Scientist: The target is 16S rRNA (cytidine(1402)-2'-O)-methyltransferase from Microbacteriaceae.

Target sequence: MLILAATPIGNLGDATARLRTALEEATIVAAEDTRTTQRLLQALGIENRPRLIALHDHNEKQRAAELVDLARDGDVLLLSDAGMPTVSDPGYAVVAEAVARGVDVTALPGPSAVITQ

Starting minibinder sequence: DSEMERILDIAIKLVDTQEEYMSEKDQEEVQNIVWDIADLGFEYEETGDEELVKKAEEKLNKLFRVVKKIIGEKRFNKAMKRILQ

This is the structural model for those sequences.
Amino acid sequence: MLILAATPIGNLGDATARLRTALEEATIVAAEDTRTTQRLLQALGIENRPRLIALHDHNEKQRAAELVDLARDGDVLLLSDAGMPTVSDPGYAVVAEAVARGVDVTALPGPSAVITQ
Amino acid sequence: DSEMERILDIAIKLVDTQEEYMSEKDQEEVQNIVWDIADLGFEYEETGDEELVKKAEEKLNKLFRVVKKIIGEKRFNKAMKRILQ
């Protein structure tokens, strides 16, 4: 399953219990900035060491196919600032590929339900 | 610091591009080394201790040896050429 989540913006105390649990259990985390992901885990005191996959404009198509393959066989956590990638974000290609291939996509509740909806 | 950031960037790119040639157990091993480097980076940001940059270089060299053993010298050299260009 492809799991979408928002990176807490401005205040790490805004990380929800569901986001914390997802990060504690994740084997694969994809994000545009894997250094930000490492900082998030460190700041939350999470000892899990997931595989980090960077999403860049230059690798987005190849990464989308690979991440959706992985999401077919297990859970892949995709982090973005808004919890849902916009069309200009590399993560959009991953979501579009998952939908096109019939791989389940779900979103975790963000700091504000208004942002995600 | 730009040198610590460069070390971690090289480590991430190497593992990211070569993971398809690795078993699940080998991927876990190399990812742990990358996390060791990231932790040194966090400590460096807090302390400014330049000794931590040296420690990160040592971990990167360990990562090179481990990845080279897993994927072979020819594939390793090709990967490094692309990363360092």
């Amino acid at each position: 399953m492809l799991i979408l989540a928002a990176t807490p913006i401005g205040n790490l105390g805004d990380a929800t219990a569901r986001l914390r649990t997802a990060l504690e259990e994740a084997t694969i985390v994809a994000a545009e900035d894997t250094r930000t992901t490492q900082r998030l885990l460190q700041a939350l005191g999470i000892e899990n060491r997931p595989r980090l996959i960077a999403l860049h404009d230059h690798n987005e198509k190849q990464r989308a196919a690979e991440l959706v393959d992985l999401a077919r066989d297990g859970d892949v956590l995709l982090l973005s600032d808004a919890g849902m990638p916009t069309v200009s974000d590399p993560g959009y290609a991953v979501v579009a590929e998952a939908v096109a291939r019939g791989v389940d996509v779900t979103a975790l509740p963000g700091p504000s339900a208004v942002i995600t909806q | 610091d730009s040198e610590m950031e460069r070390i971690l960037d090289i480590a991430i790119k190497l593992v990211d591009t070569q993971e398809e040639y690795m078993s699940e157990k080998d991927q876990e091993e190399v990812q742990n080394i990358v996390w060791d480097i990231a932790d040194l980076g966090f400590e460096y940001e807090e302390t400014g201790d330049e000794e931590l940059v040296k420690k990160a270089e040592e971990k990167l060299n360990k990562l090179f040896r481990v990845v080279k053993k897993i994927i072979g010298e020819k594939r390793f050299n090709k990967a490094m050429k692309r990363i360092l260009q």

Colleague: Every structure and binding outcome here is a computed prediction, with nothing measured.

Scientist: What happens when the binder's second helix takes the swap Trp35 to Asn?

Colleague: That is predicted to be harmful. Trp35 lies against the target's Gln38, Leu41, Arg49, Pro50 and Leu52, and hydrogen bonds to the backbone of Pro50. With Asn, the binder has no reliable placement, perhaps because a small amide cannot cover the surface that the indole ring does.

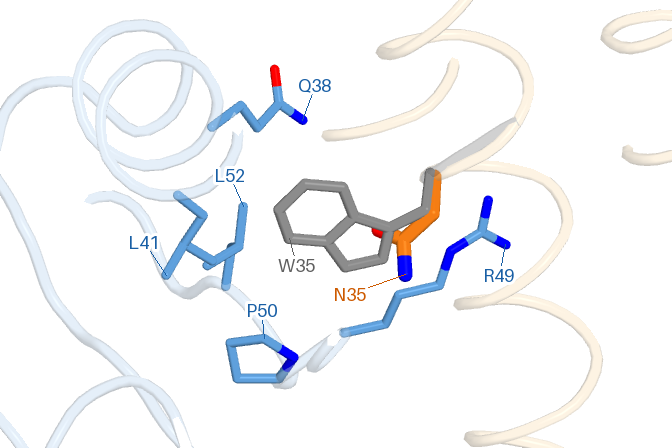
Trp35 to Asn overlaid on the parent pose, with the old side chain gray, the new one orange, and target Gln38, Leu41, Arg49, Pro50 and Leu52 blue. Only one of the repeated predictions is pictured each time, with dashes for its possible hydrogen bonds; the text counts only contacts that most of the models share.

Scientist: And Trp35 to Pro?

Colleague: It is also expected to hurt, and the binding pose is again uncertain. Proline offers neither a broad ring face nor a hydrogen bond donor, and it may distort the helix.

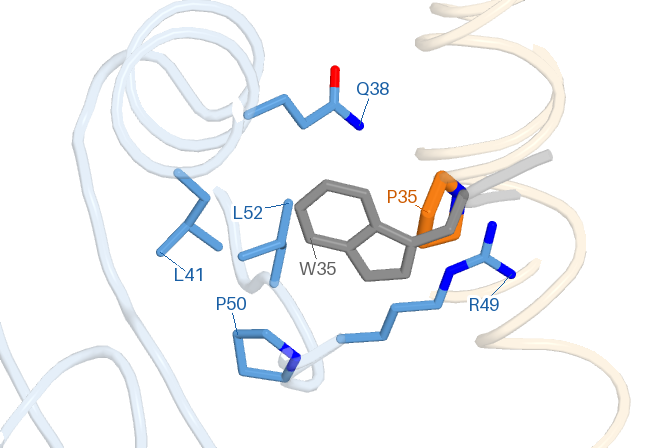
Trp35 to Pro overlaid on the parent pose, near target Gln38, Leu41 and Pro50.

Scientist: What about Glu19 to Gln, in the binder's first helix?

Colleague: This swap is predicted to be helpful, and the design becomes the parent sequence. Glu19 forms salt bridges with target Arg51 and Arg63, whereas Gln19 only brushes Leu52, Ile53, Ala54 and Arg63. Elsewhere, binder Ile12 gains contact with target Arg35, binder Asp16 trades its Arg63 salt bridge for packing against Ala54, and binder Gln27 gains a hydrogen bond to Arg51. Binder Glu20 also stops sitting close to the like-charged target Glu66. The benefit may come from this wider adjustment.

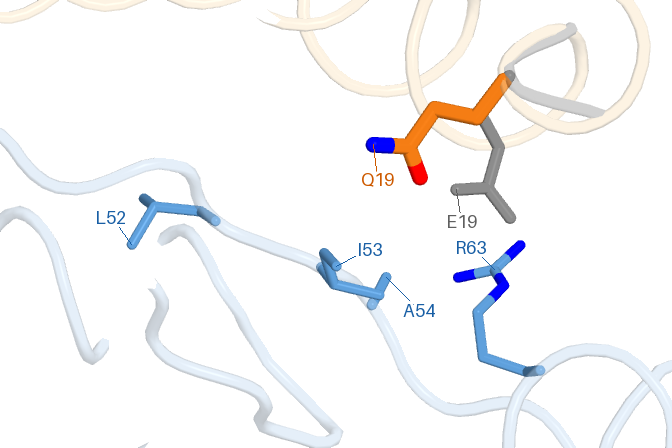
Glu19 to Gln, with the old binder overlaid on the new pose beside target Leu52, Ile53, Ala54 and Arg63.

Scientist: How does Glu24 to Asp, in the second helix, compare with that parent?

Colleague: It is predicted to be harmless, with no real gain, so Glu24 stays. Glu grazes target Arg51 and Leu70, while the shorter Asp forms a salt bridge with Arg51. Such a pairing may only just repay the cost of displacing water from the charges.

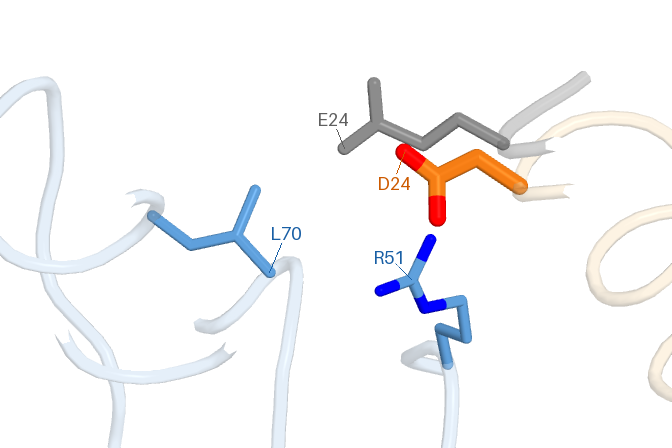
Glu24 to Asp beside target Arg51 and Leu70.

Scientist: Suppose a design combines Asp16 to Tyr with Glu24 to Trp, one in each helix.

Colleague: Together they are expected to hurt badly. In the parent sequence, Asp16 rests against target Ala54, and Glu24 lightly meets Arg51 and Leu70. With both aromatics, no dependable complex emerges. Added bulk or lost negative charge could be responsible, and this design cannot separate the swaps.

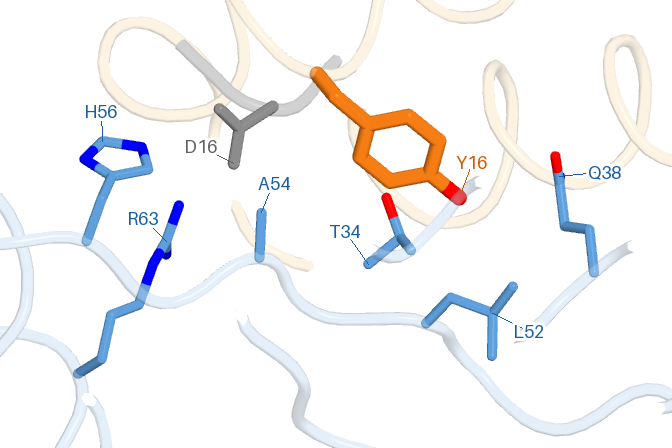
Asp16 to Tyr among target Thr34, Gln38, Leu52, Ala54, His56 and Arg63.

Scientist: What about Leu8 to Phe with Asp16 to Ala, both in the first helix?

Colleague: That pair is predicted to be very harmful, leaving the binder's position unresolved. Leu8 normally lies along target Arg35, where a rigid ring might fit poorly, and Ala16 might be too short to reach target Ala54. Neither swap can be blamed alone.

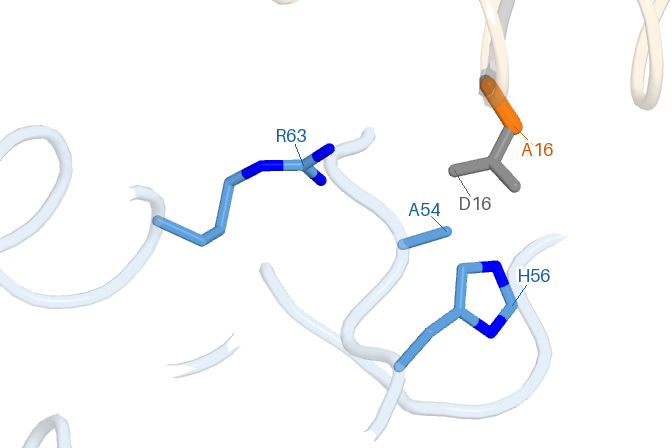
Asp16 to Ala overlaid on the parent pose, near target Ala54, His56 and Arg63.

Scientist: And Gln27 to Trp with Trp35 to Met, in the second helix?

Colleague: These swaps are expected to hurt greatly. Gln27 leans on target Arg51 and hydrogen bonds to both Arg51 and Glu66, which suits an amide able to accept and donate. Trp lacks that acceptor, while Met35 cannot donate to the target's Pro50 backbone. Either loss could matter, but there is no trustworthy pose to examine.

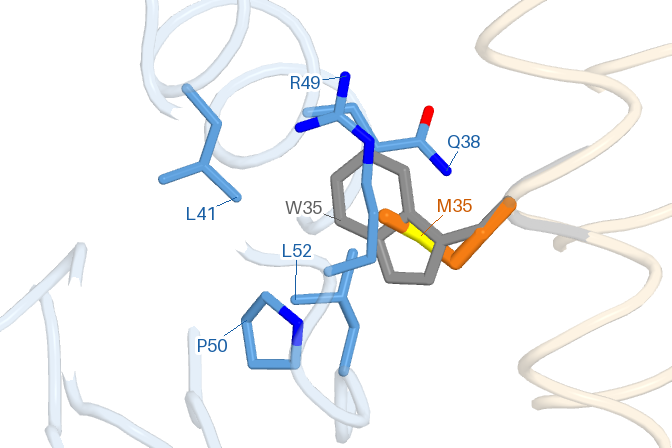
Trp35 to Met overlaid on the parent pose, near target Leu41, Pro50 and Leu52.

Scientist: Farther along that helix, what does Ala38 to Thr do?

Colleague: The swap is predicted to be harmless. Binder Ala38 makes only glancing contact with target Gln38, whereas Thr packs against it and adds a hydrogen bond. The closer contact brings no clear advantage, so the parent sequence keeps Ala.

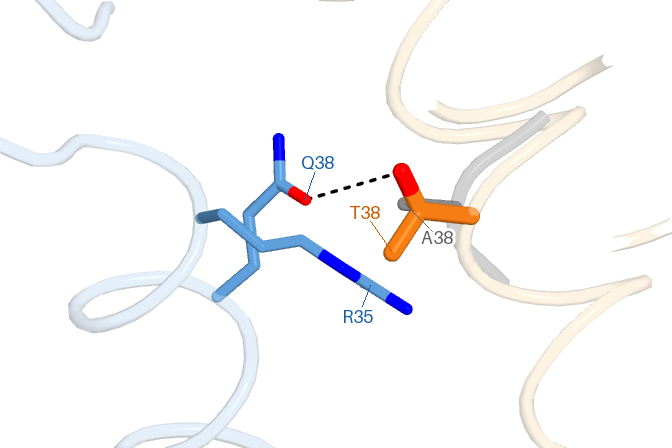
Binder Ala38 to Thr beside target Arg35 and Gln38.

Scientist: How does the binder fare with just Gln27 to Tyr?

Colleague: Tyr is predicted to be harmful there. The parent's hydrogen bonds to target Arg51 and Glu66 give way to an uncertain pose. A bulky phenol probably cannot link those opposite charges as the slender amide does.

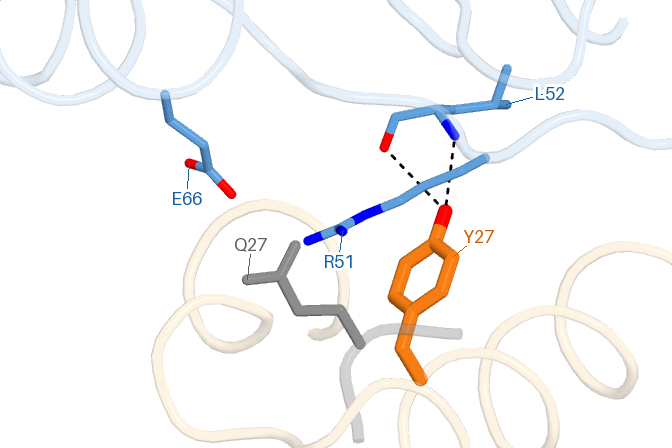
Gln27 to Tyr beside target Arg51, Leu52 and Glu66.

Scientist: What about binder Trp35 to Val?

Colleague: It is expected to hurt severely, and the binder cannot be placed with confidence. Val is hydrophobic, but probably too small to span the target patch around Leu41, Pro50 and Leu52. Like Asn and Pro, it lacks Trp's combination of broad surface and a far-reaching donor.

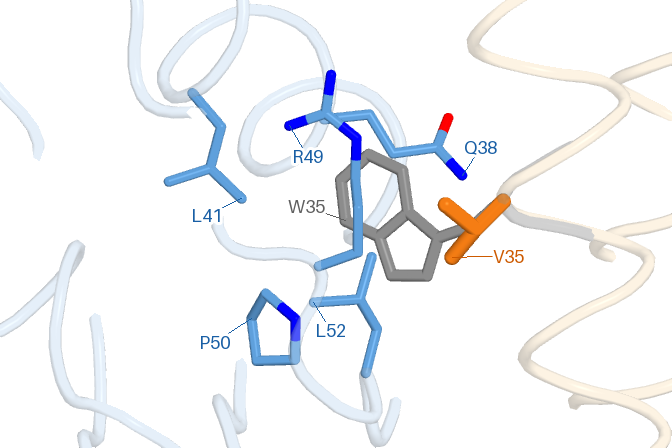
Trp35 to Val overlaid on the parent pose, near target Gln38, Leu41, Arg49, Pro50 and Leu52.

Scientist: And binder Asp16 to Tyr by itself?

Colleague: Even alone, it is predicted to be very harmful, so the damage does not require Trp24. No convincing pose remains. The space beside target Ala54 may suit a compact acid better than a large ring, although size and charge change together here.

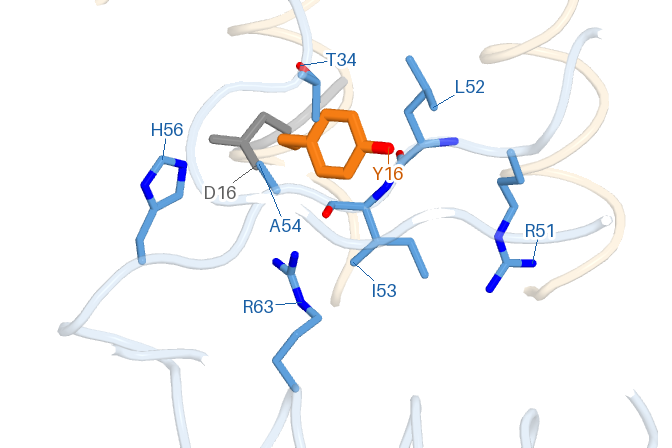
Asp16 to Tyr overlaid on the parent pose, near target Thr34, Ala54, His56 and Arg63.

Scientist: What comes of Gln31 to Ile, in the second helix?

Colleague: That is expected to hurt. Gln31 sits against target Leu52 and hydrogen bonds to its backbone, while Ile rests on Arg51 instead. A hydrocarbon side chain cannot supply that bond, which plausibly explains the decline.

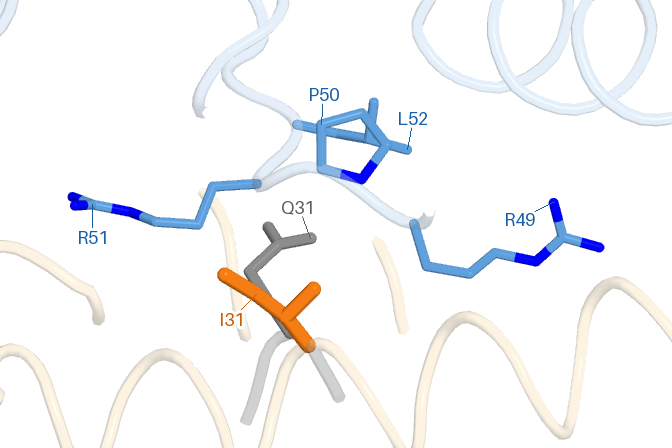
Gln31 to Ile beside target Arg49, Pro50, Arg51 and Leu52.

Scientist: And Asp39 to Glu, in the same helix?

Colleague: The longer acid is predicted to be harmless, but it is not carried forward. Both residues form a salt bridge with target Arg49, suggesting some freedom in length. Binder Gln31 loses its packing against target Leu52 without an evident cost.

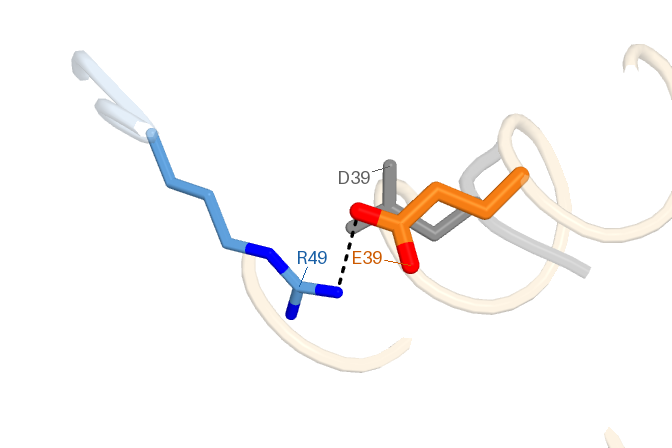
Asp39 to Glu beside target Arg49.

Scientist: Back in the first helix, what does Ile12 to Val do?

Colleague: It is expected to help, and Val12 joins Gln19 in the parent sequence. Both side chains lie against target Arg35, but with Val, binder Asp9 gains a salt bridge to that arginine. Removing one carbon may let the charges approach each other.

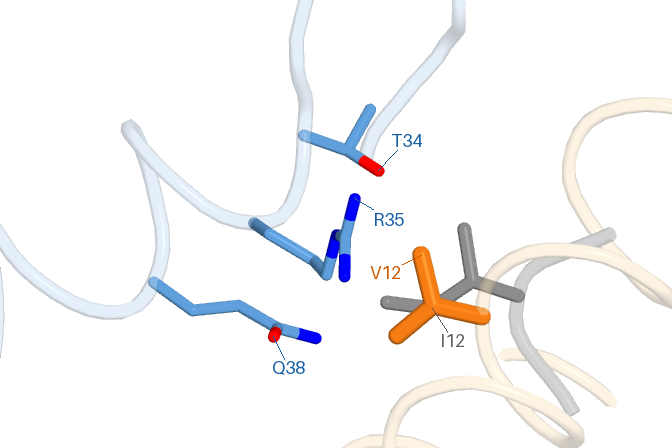
Ile12 to Val beside target Thr34, Arg35 and Gln38.

Scientist: What about Gln31 to Asn together with Asp36 to Glu, in the second helix?

Colleague: The pair is predicted to be helpful, and both enter the parent sequence. Just before these swaps, Gln31 only packs against target Leu52, whereas Asn31 hydrogen bonds to the Leu52 backbone and rests on Arg51. Neither Asp36 nor Glu36 holds a steady target contact here. The design also loses the salt bridge from binder Asp9 to Arg35, and the hydrogen bonds from binder Gln19 to Arg63 and Gln27 to Arg51. The backbone bond may outweigh those losses, but the credit belongs to the pair.

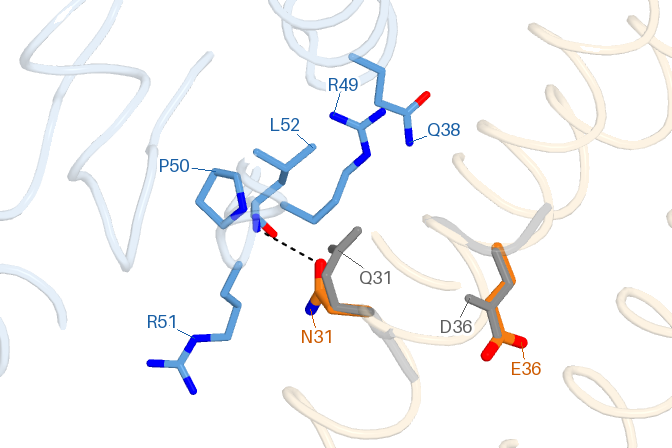
Gln31 to Asn and Asp36 to Glu, with target Gln38, Arg49, Pro50, Arg51 and Leu52.

Scientist: How about Leu8 to Val, in the first helix?

Colleague: This swap is expected to help, and it is kept. Leu and Val both sit against target Arg35, whose hydrocarbon stem can accommodate nonpolar neighbors. The contacts do not explain why the smaller residue fares better.

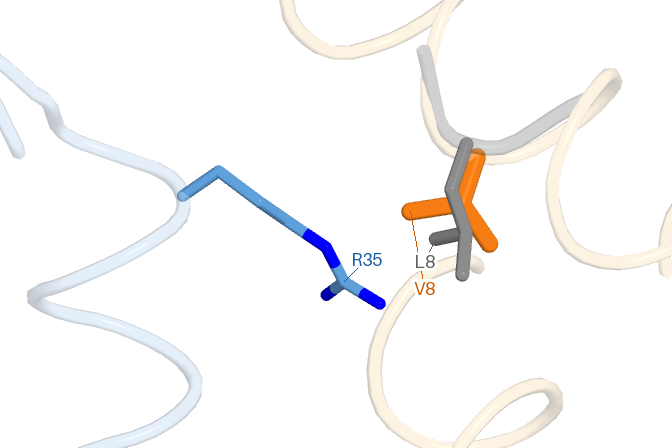
Leu8 to Val beside target Arg35.

Scientist: Which design is best overall?

Colleague: The one carrying Leu8 to Val, Ile12 to Val, Glu19 to Gln, Gln31 to Asn and Asp36 to Glu. It is predicted to be far better than the start, with a confidently modelled interface.

Its sequence is: DSEMERIVDIAVKLVDTQQEYMSEKDQEEVNNIVWEIADLGFEYEETGDEELVKKAEEKLNKLFRVVKKIIGEKRFNKAMKRILQ

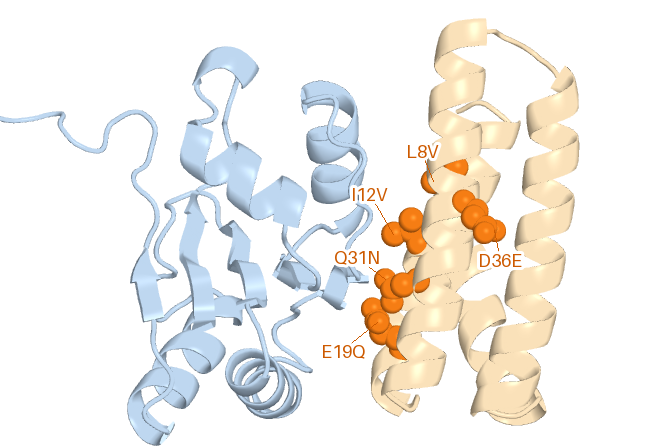
The whole final complex, with the target pale blue, the binder pale orange and side chains that differ from the start as orange spheres.

Scientist: So what does this target want from a binder?

Colleague: The predictions favor Trp at binder position 35, covering target Gln38, Leu41, Arg49 and Leu52 while bonding to the Pro50 backbone. They also favor modestly sized polar side chains: binder Gln19 and Asn31 bond to the target's Leu52 backbone, Gln27 bonds to target Glu66, and Asp16 fits against target Thr34 and Ala54, bonding to Thr34.

Near target Arg35, they prefer Val at binder positions 8 and 12. Binder Asp39 pairs with target Arg49, and Glu serves about as well. Binder Phe42 covers target Gln38, Arg39 and Gln42, while binder Glu5 pairs with Arg35 and Arg39, and Glu45 with Arg39, though no swap tests those three positions.

The predictions argue against replacing Trp35, putting Tyr at 16 or 27, or putting Ile at 31. They give no clear reward for an extra salt bridge at 24 or hydrogen bond at 38, and despite the target's many arginines, they favor a neutral amide over an acid at 19.